The target is transcriptional regulator HU subunit alpha from Roseovarius.

Target sequence: MASRSTTSPKSKAAATAPAAPAKADLDVVTETTAAEIVSTELKKQELLQLVADRADLNKNKVKPVVEAMLEVLGEALAEGRELNLKPLGKVKINRQKEVGNARVTVAKIRQSKDDDTSGNG

Starting binder: SYLRERLIAAARDLKEDFKQNKNPKIRELGVKGTDEAIKEPDATKAAMKIYYALTDTIAEGARS

All structures and binding outcomes here are computed predictions, not measurements.

## Variant 1: A10G, D17E, I58A

Introduced into the starting binder, our first template, A10G, D17E and I58A have essentially no effect on predicted binding. In helix 1, G10 gives up alanine's contact with target P64 and only grazes V65. E17 stays against target L57 and K61 but loses aspartate's hydrogen bonds to N58. In helix 3, A58 keeps target R54 and loses A55. These losses appear tolerable or offset, and the template stays.

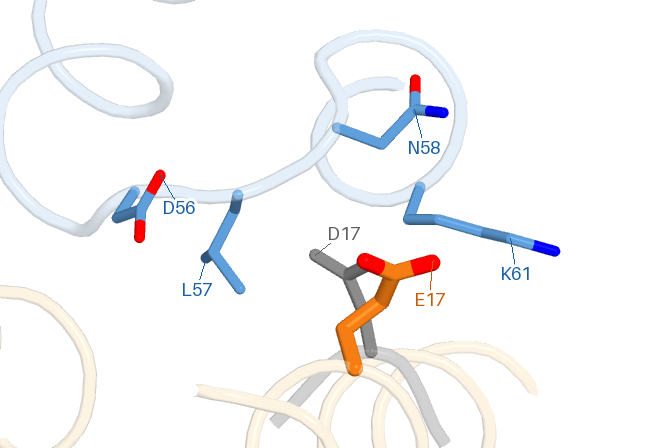
D17E near target D56, L57, N58 and K61, with the old side chain gray, the new one orange and target residues blue. The close-ups each come from a single predicted structure, whose polar contacts are dashed; the text goes by what most predictions agree on, which may be fewer bonds.

## Variant 2: L7E, A11M, I50L

The L7E, A11M, I50L variant is predicted to be a far worse binder than the template, and is dropped. Binder L7 normally rests against target A68 and M69, while I50 meets V65 and A11 skims it. The variant cannot be placed reliably, so its contacts are unknown. A charge on this nonpolar patch is a plausible cause, though three mutations share the result.

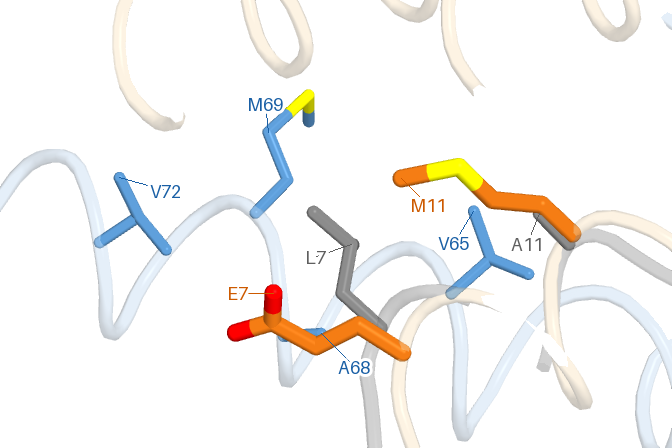
L7E and A11M with target V65, A68, M69 and V72.

## Variant 3: D13P, D17E

Per the model, D13P with D17E probably enhances recognition of the target. Binder D13 only brushes target K61, whereas the proline ring sits against it. E17 touches target N58 and K61, without the old hydrogen bonds. Proline usually strains a helix, but here its nonpolar ring may suit the hydrocarbon stem of the lysine. D17E also appeared in the neutral variant 1, which hints at P13 without isolating it. This variant becomes the template.

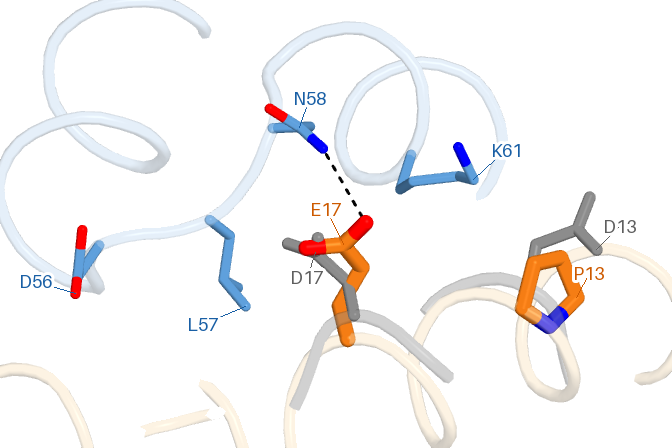
D13P and D17E beside target D56, L57, N58 and K61.

## Variant 4: K15R, T55V

With K15R and T55V, the binder's predicted hold on the target is about the same. Neither lysine nor arginine at binder position 15 makes lasting contact. In helix 3, valine lies against target P87 just as the similarly shaped threonine does, suggesting that the hydroxyl is dispensable. The template is unchanged.

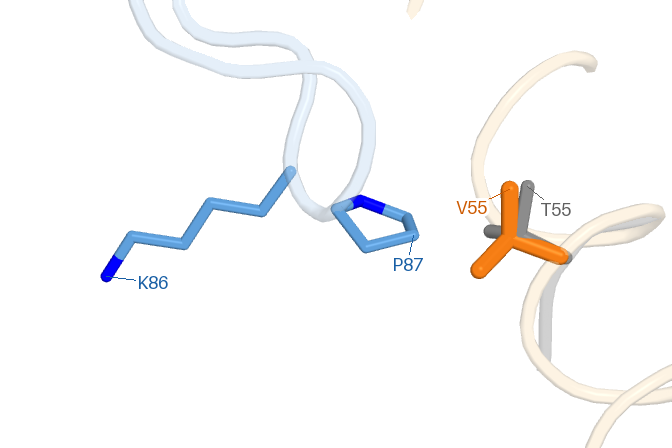
T55V next to target K86 and P87.

## Variant 5: L7F, I50V

In this binder, L7F and I50V severely impair predicted binding and are discarded. They alter the side chains facing target A68 and M69, and target V65, respectively, and no dependable binding geometry emerges. Both replacements are hydrophobic, so nonpolar character alone is not enough. One or both sites probably need a particular shape.

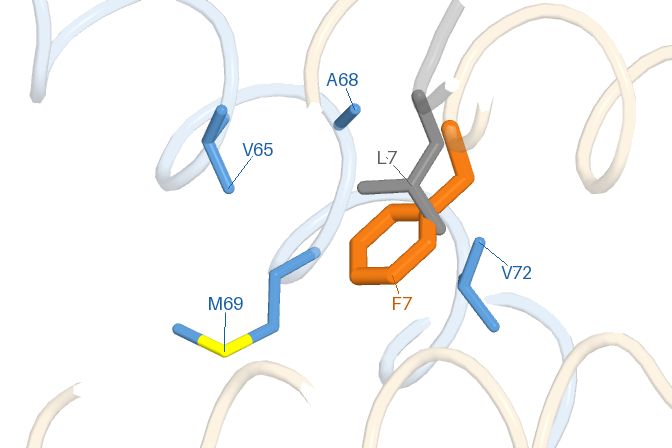
L7F with target V65, A68, M69 and V72.

## Variant 6: N21D, A43L

The N21D, A43L variant is expected to bind far worse than the template, which stays. Binder N21, in a loop, lies lightly against target A55 and D56, and A43 in helix 3 just reaches V72. The variant's position is uncertain. Aspartate might be repelled by target D56, or leucine might crowd a space suited to alanine.

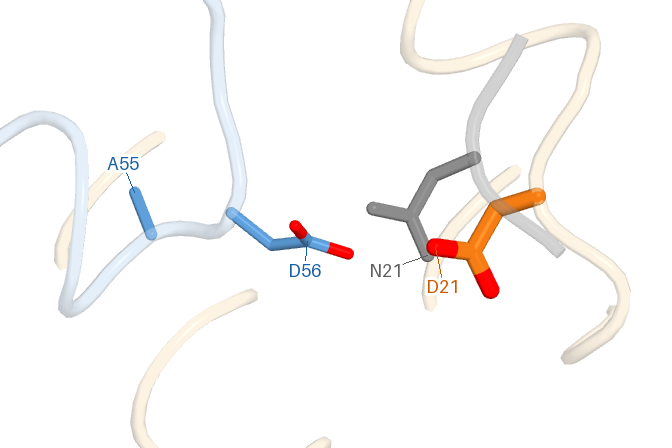
N21D near target A55 and D56.

## Variant 7: L7A, N21R, A47E

According to the model, combining L7A, N21R and A47E probably impairs recognition greatly, and the template stands. Again there is no trustworthy arrangement to inspect. Alanine removes most of the side chain covering target A68 and M69, while glutamate puts a charge where binder A47 meets M69 and V72. Either could spoil this hydrophobic patch, obscuring the effect of R21.

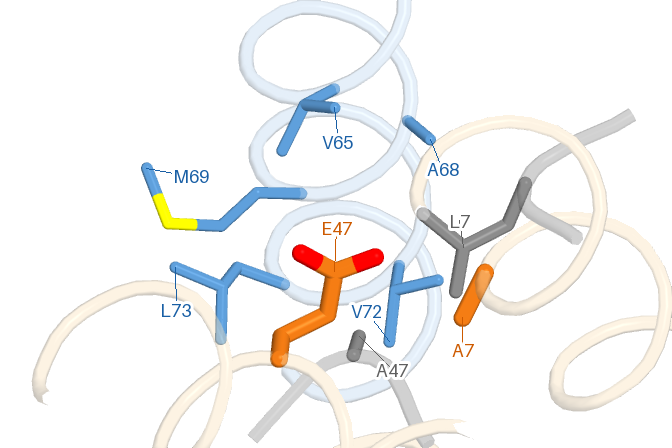
L7A and A47E with target V65, A68, M69, V72 and L73.

## Variant 8: T55V, I58V, A59R

With T55V, I58V and A59R, the binder's computed hold is stronger. At this end of helix 3, V55 keeps target P87, V58 retains target R54 while trading A55 for V51, and R59 makes no regular contact. Elsewhere, binder N21 gains hydrogen bonds to the backbone of target A55 and D56. T55V brought no gain in variant 4, so the smaller branch at position 58 may let the binder settle better, although no mutation is isolated. All three enter the template.

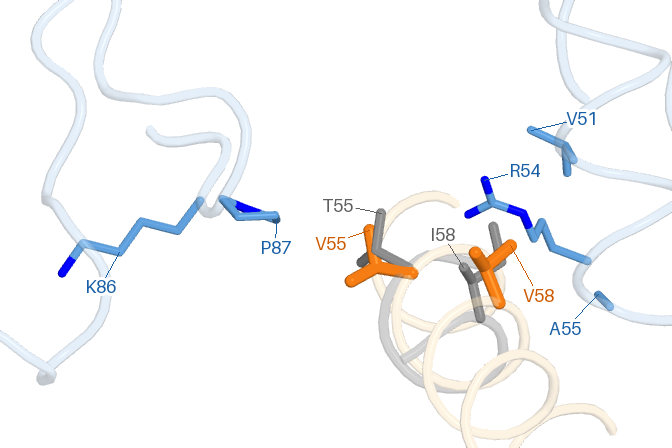
T55V and I58V among target V51, R54, A55, K86 and P87.

## Variant 9: T44F, I50F

Introducing T44F and I50F sharply impairs predicted binding, so neither is kept. Binder T44 hydrogen-bonds to target R81. F44 loses that bond and spreads across target V72, L73, A76, R81 and L83. F50 presses on target V65, and binder E17 gains a salt bridge with K61. The added contacts do not explain the decline. The lost hydrogen bond or strain from the bulky rings may outweigh them.

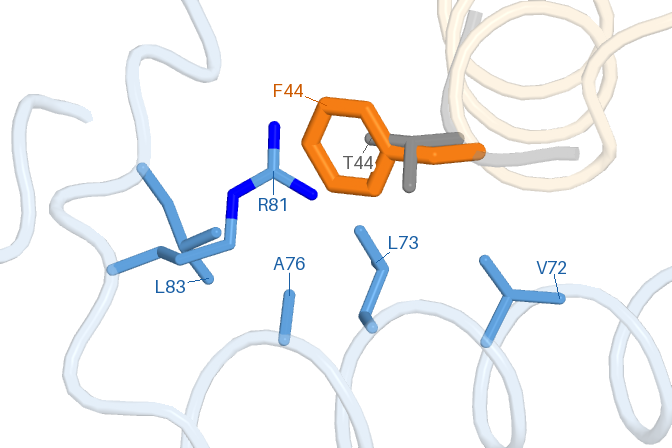
T44F against target V72, L73, A76, R81 and L83.

## Variant 10: L7V, Y51W

The L7V, Y51W variant is modelled as a much poorer binder, with no reliable placement, and is set aside. In the template, binder Y51 lies against target M69, L85 and K86 and hydrogen-bonds to the backbone of L85, K86 and L88. Tryptophan is larger and lacks the hydroxyl, so it is unlikely to reproduce that fit. Valine also shortens the reach toward target A68 and M69.

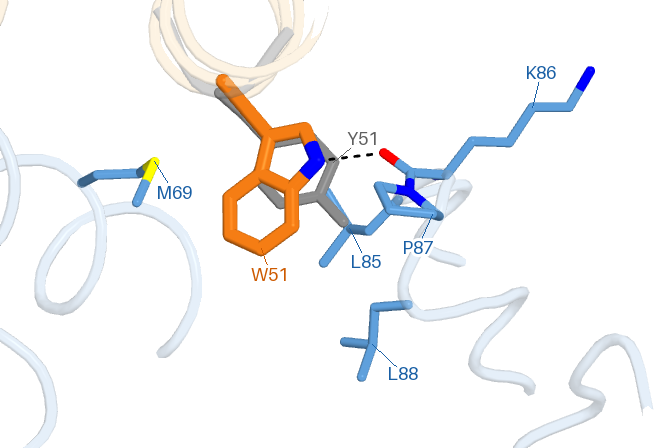
Y51W with target M69, L85, K86, P87 and L88.

## Variant 11: Y52D, T57A

Per the model, Y52D with T57A probably improves recognition, and both join the template. Binder Y52 hydrogen-bonds to the backbone of target N84, whereas D52 makes no persistent contact. Binder A57, like the threonine before it, only skims target R54 and A55, and binder L14 loses contact with target L57. The contacts do not account for the gain, though alanine's preference for helices could contribute.

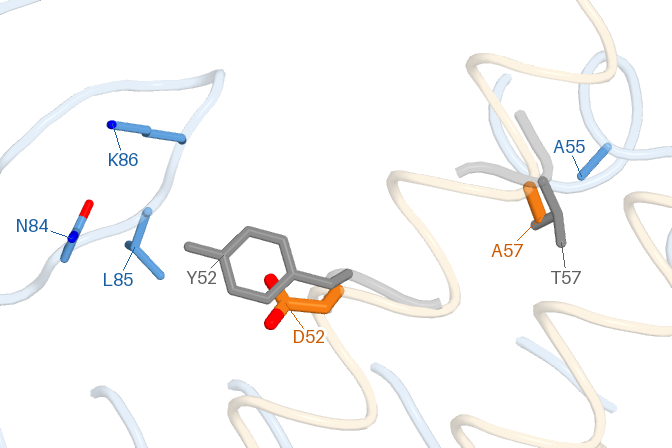
Y52D and T57A near target A55, N84, L85 and K86.

## Variant 12: L3E, L7M

With L3E and L7M, the binder's predicted hold is weaker, so the template remains. Binder L3 lies across target E71, V72 and E75, and glutamate there brings a negative charge close to both acidic residues. M7 preserves contact with target A68 and M69 and adds V72. Charge repulsion is the likelier explanation, but methionine may share the cost.

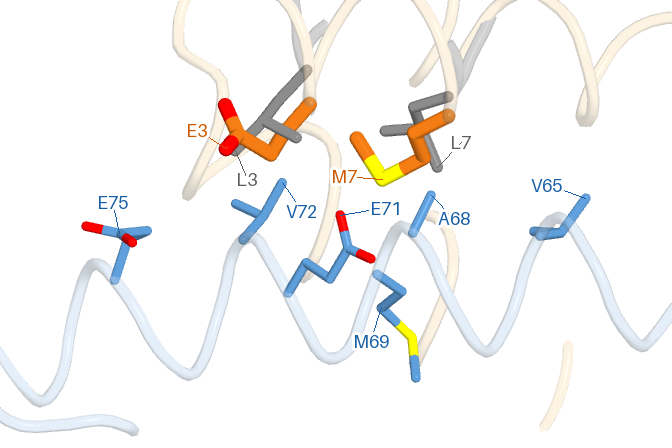
L3E and L7M facing target V65, A68, M69, E71, V72 and E75.

## Variant 13: L7F, M48D

Placed in this binder, L7F and M48D greatly impair predicted binding and are not retained. F7 still meets target A68 and M69, but binder A47 loses M69, perhaps because the ring disturbs the fit. Binder M48 covers target L85, which the short, charged aspartate hardly reaches. Both mutations could therefore degrade the hydrophobic contact.

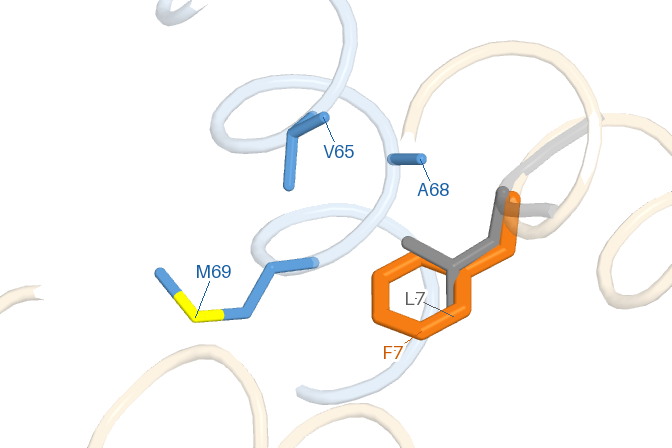
L7F against target V65, A68 and M69.

## Variant 14: A9R, D52Y, L54F

The A9R, D52Y, L54F variant is predicted to bind about as well as the template, which is kept. Binder position 9 stays out of contact, and Y52 restores the hydrogen bond to the backbone of target N84. Binder L54 only grazes target L57 and V66, whereas F54 nestles among V51, L57, V62, V65 and V66. There seems to be room for a ring here, but this combination brings no net benefit.

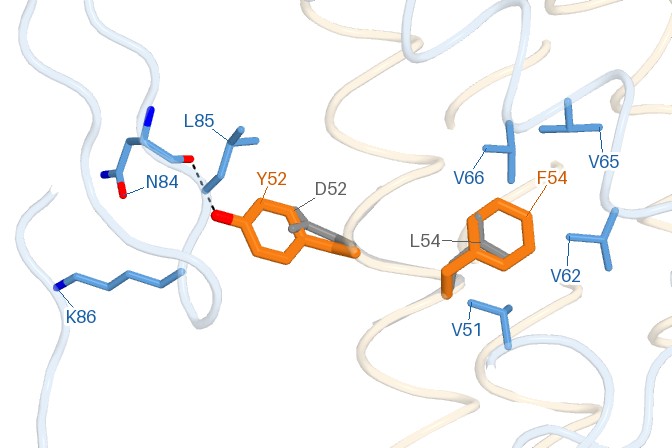
D52Y and L54F with target V51, V62, V65, V66, N84, L85 and K86.

## Variant 15: E17P, I50V, A57Q

The model suggests that E17P, I50V and A57Q together badly impair recognition, and none is carried forward. In the current template, binder E17 touches target L57, N58 and K61 and hydrogen-bonds to the N58 backbone. Proline keeps only K61. V50 largely withdraws from target V65, while Q57 gains closer contact with target A55. Binder P13 loses K61 and N21 loses its hydrogen bonds, consistent with a second proline distorting the end of helix 1.

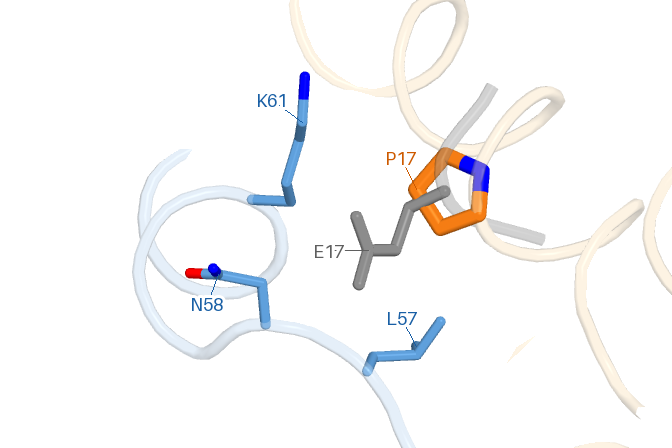
E17P beside target L57, N58 and K61.

## Variant 16: L3Y, L14Y, Y51D

With L3Y, L14Y and Y51D, the expected hold is far weaker, and the template stays. The model finds no convincing placement. Aspartate removes the ring that meets target M69, L85 and K86, and is probably too short to preserve the backbone hydrogen bonds. The new tyrosines also add bulk where binder L3 meets target E71, V72 and E75, and L14 meets K61 and V65.

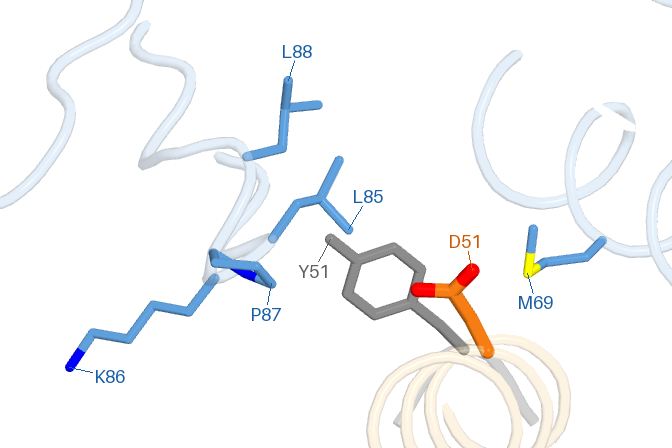
Y51D, with the variant laid onto the earlier design's pose, beside target M69, L85, K86, P87 and L88.

## Variant 17: L3A, E17V

Introduced together, L3A and E17V impair predicted binding and are not adopted. Binder A3 keeps target V72 but no longer reaches E71 or E75. V17 still touches target L57, N58 and K61, but loses the hydrogen bond to the N58 backbone and the negative charge near the lysine. Either loss could contribute.

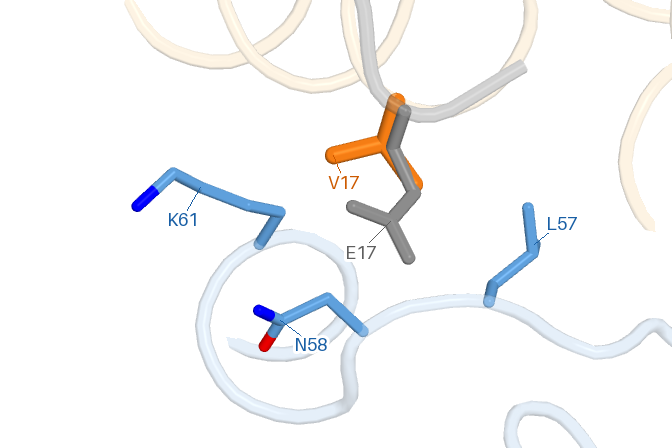
E17V beside target L57, N58 and K61.

## What the target wants

The best design is variant 11, predicted to bind far better than the start. It carries D13P, D17E, Y52D, T55V, T57A, I58V and A59R.

Final binder: SYLRERLIAAARPLKEEFKQNKNPKIRELGVKGTDEAIKEPDATKAAMKIYDALVDAVREGARS

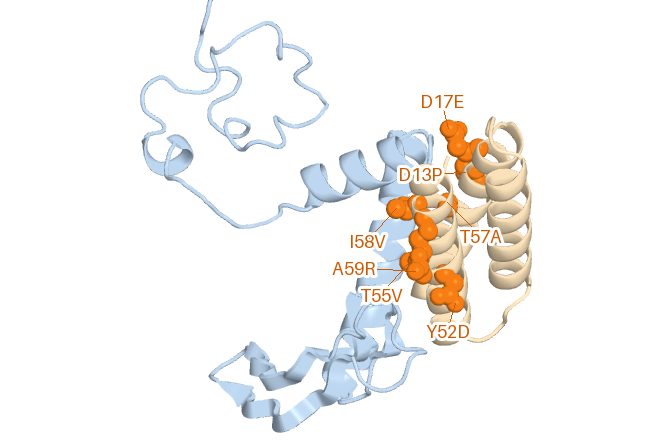
The final complex, with the target pale blue, the binder pale orange and side chains that differ from the start as orange spheres.

The predictions favor a closely fitted hydrophobic center, with binder L7, A10, L14, A47 and I50 covering target P64, V65, A68, M69 and V72. Every variant altering L7 or I50 fares worse, even with conservative replacements, although each carries other mutations too. Next to this center, they favor tyrosine at binder position 51, combining a ring with hydrogen bonds to the backbone of target L85 and K86, and methionine at 48 over target L85.

Around the edge, the favored binder has leucine at position 3 across target E71, V72 and E75, proline at 13 and glutamate at 17 by target K61, and valines at 55 and 58 against target P87 and V51. Binder N21 and T44 supply hydrogen bonds to the backbone of target A55 and D56 and to R81, respectively. Binder positions 9, 15 and 52 appear more forgiving.

The predictions argue against charges on the hydrophobic patch, acidic side chains near target D56, E71 or E75, and proline at binder position 17. They also discourage adding bulk merely to gain contacts, since preserving the central fit appears to matter more than enlarging the interface.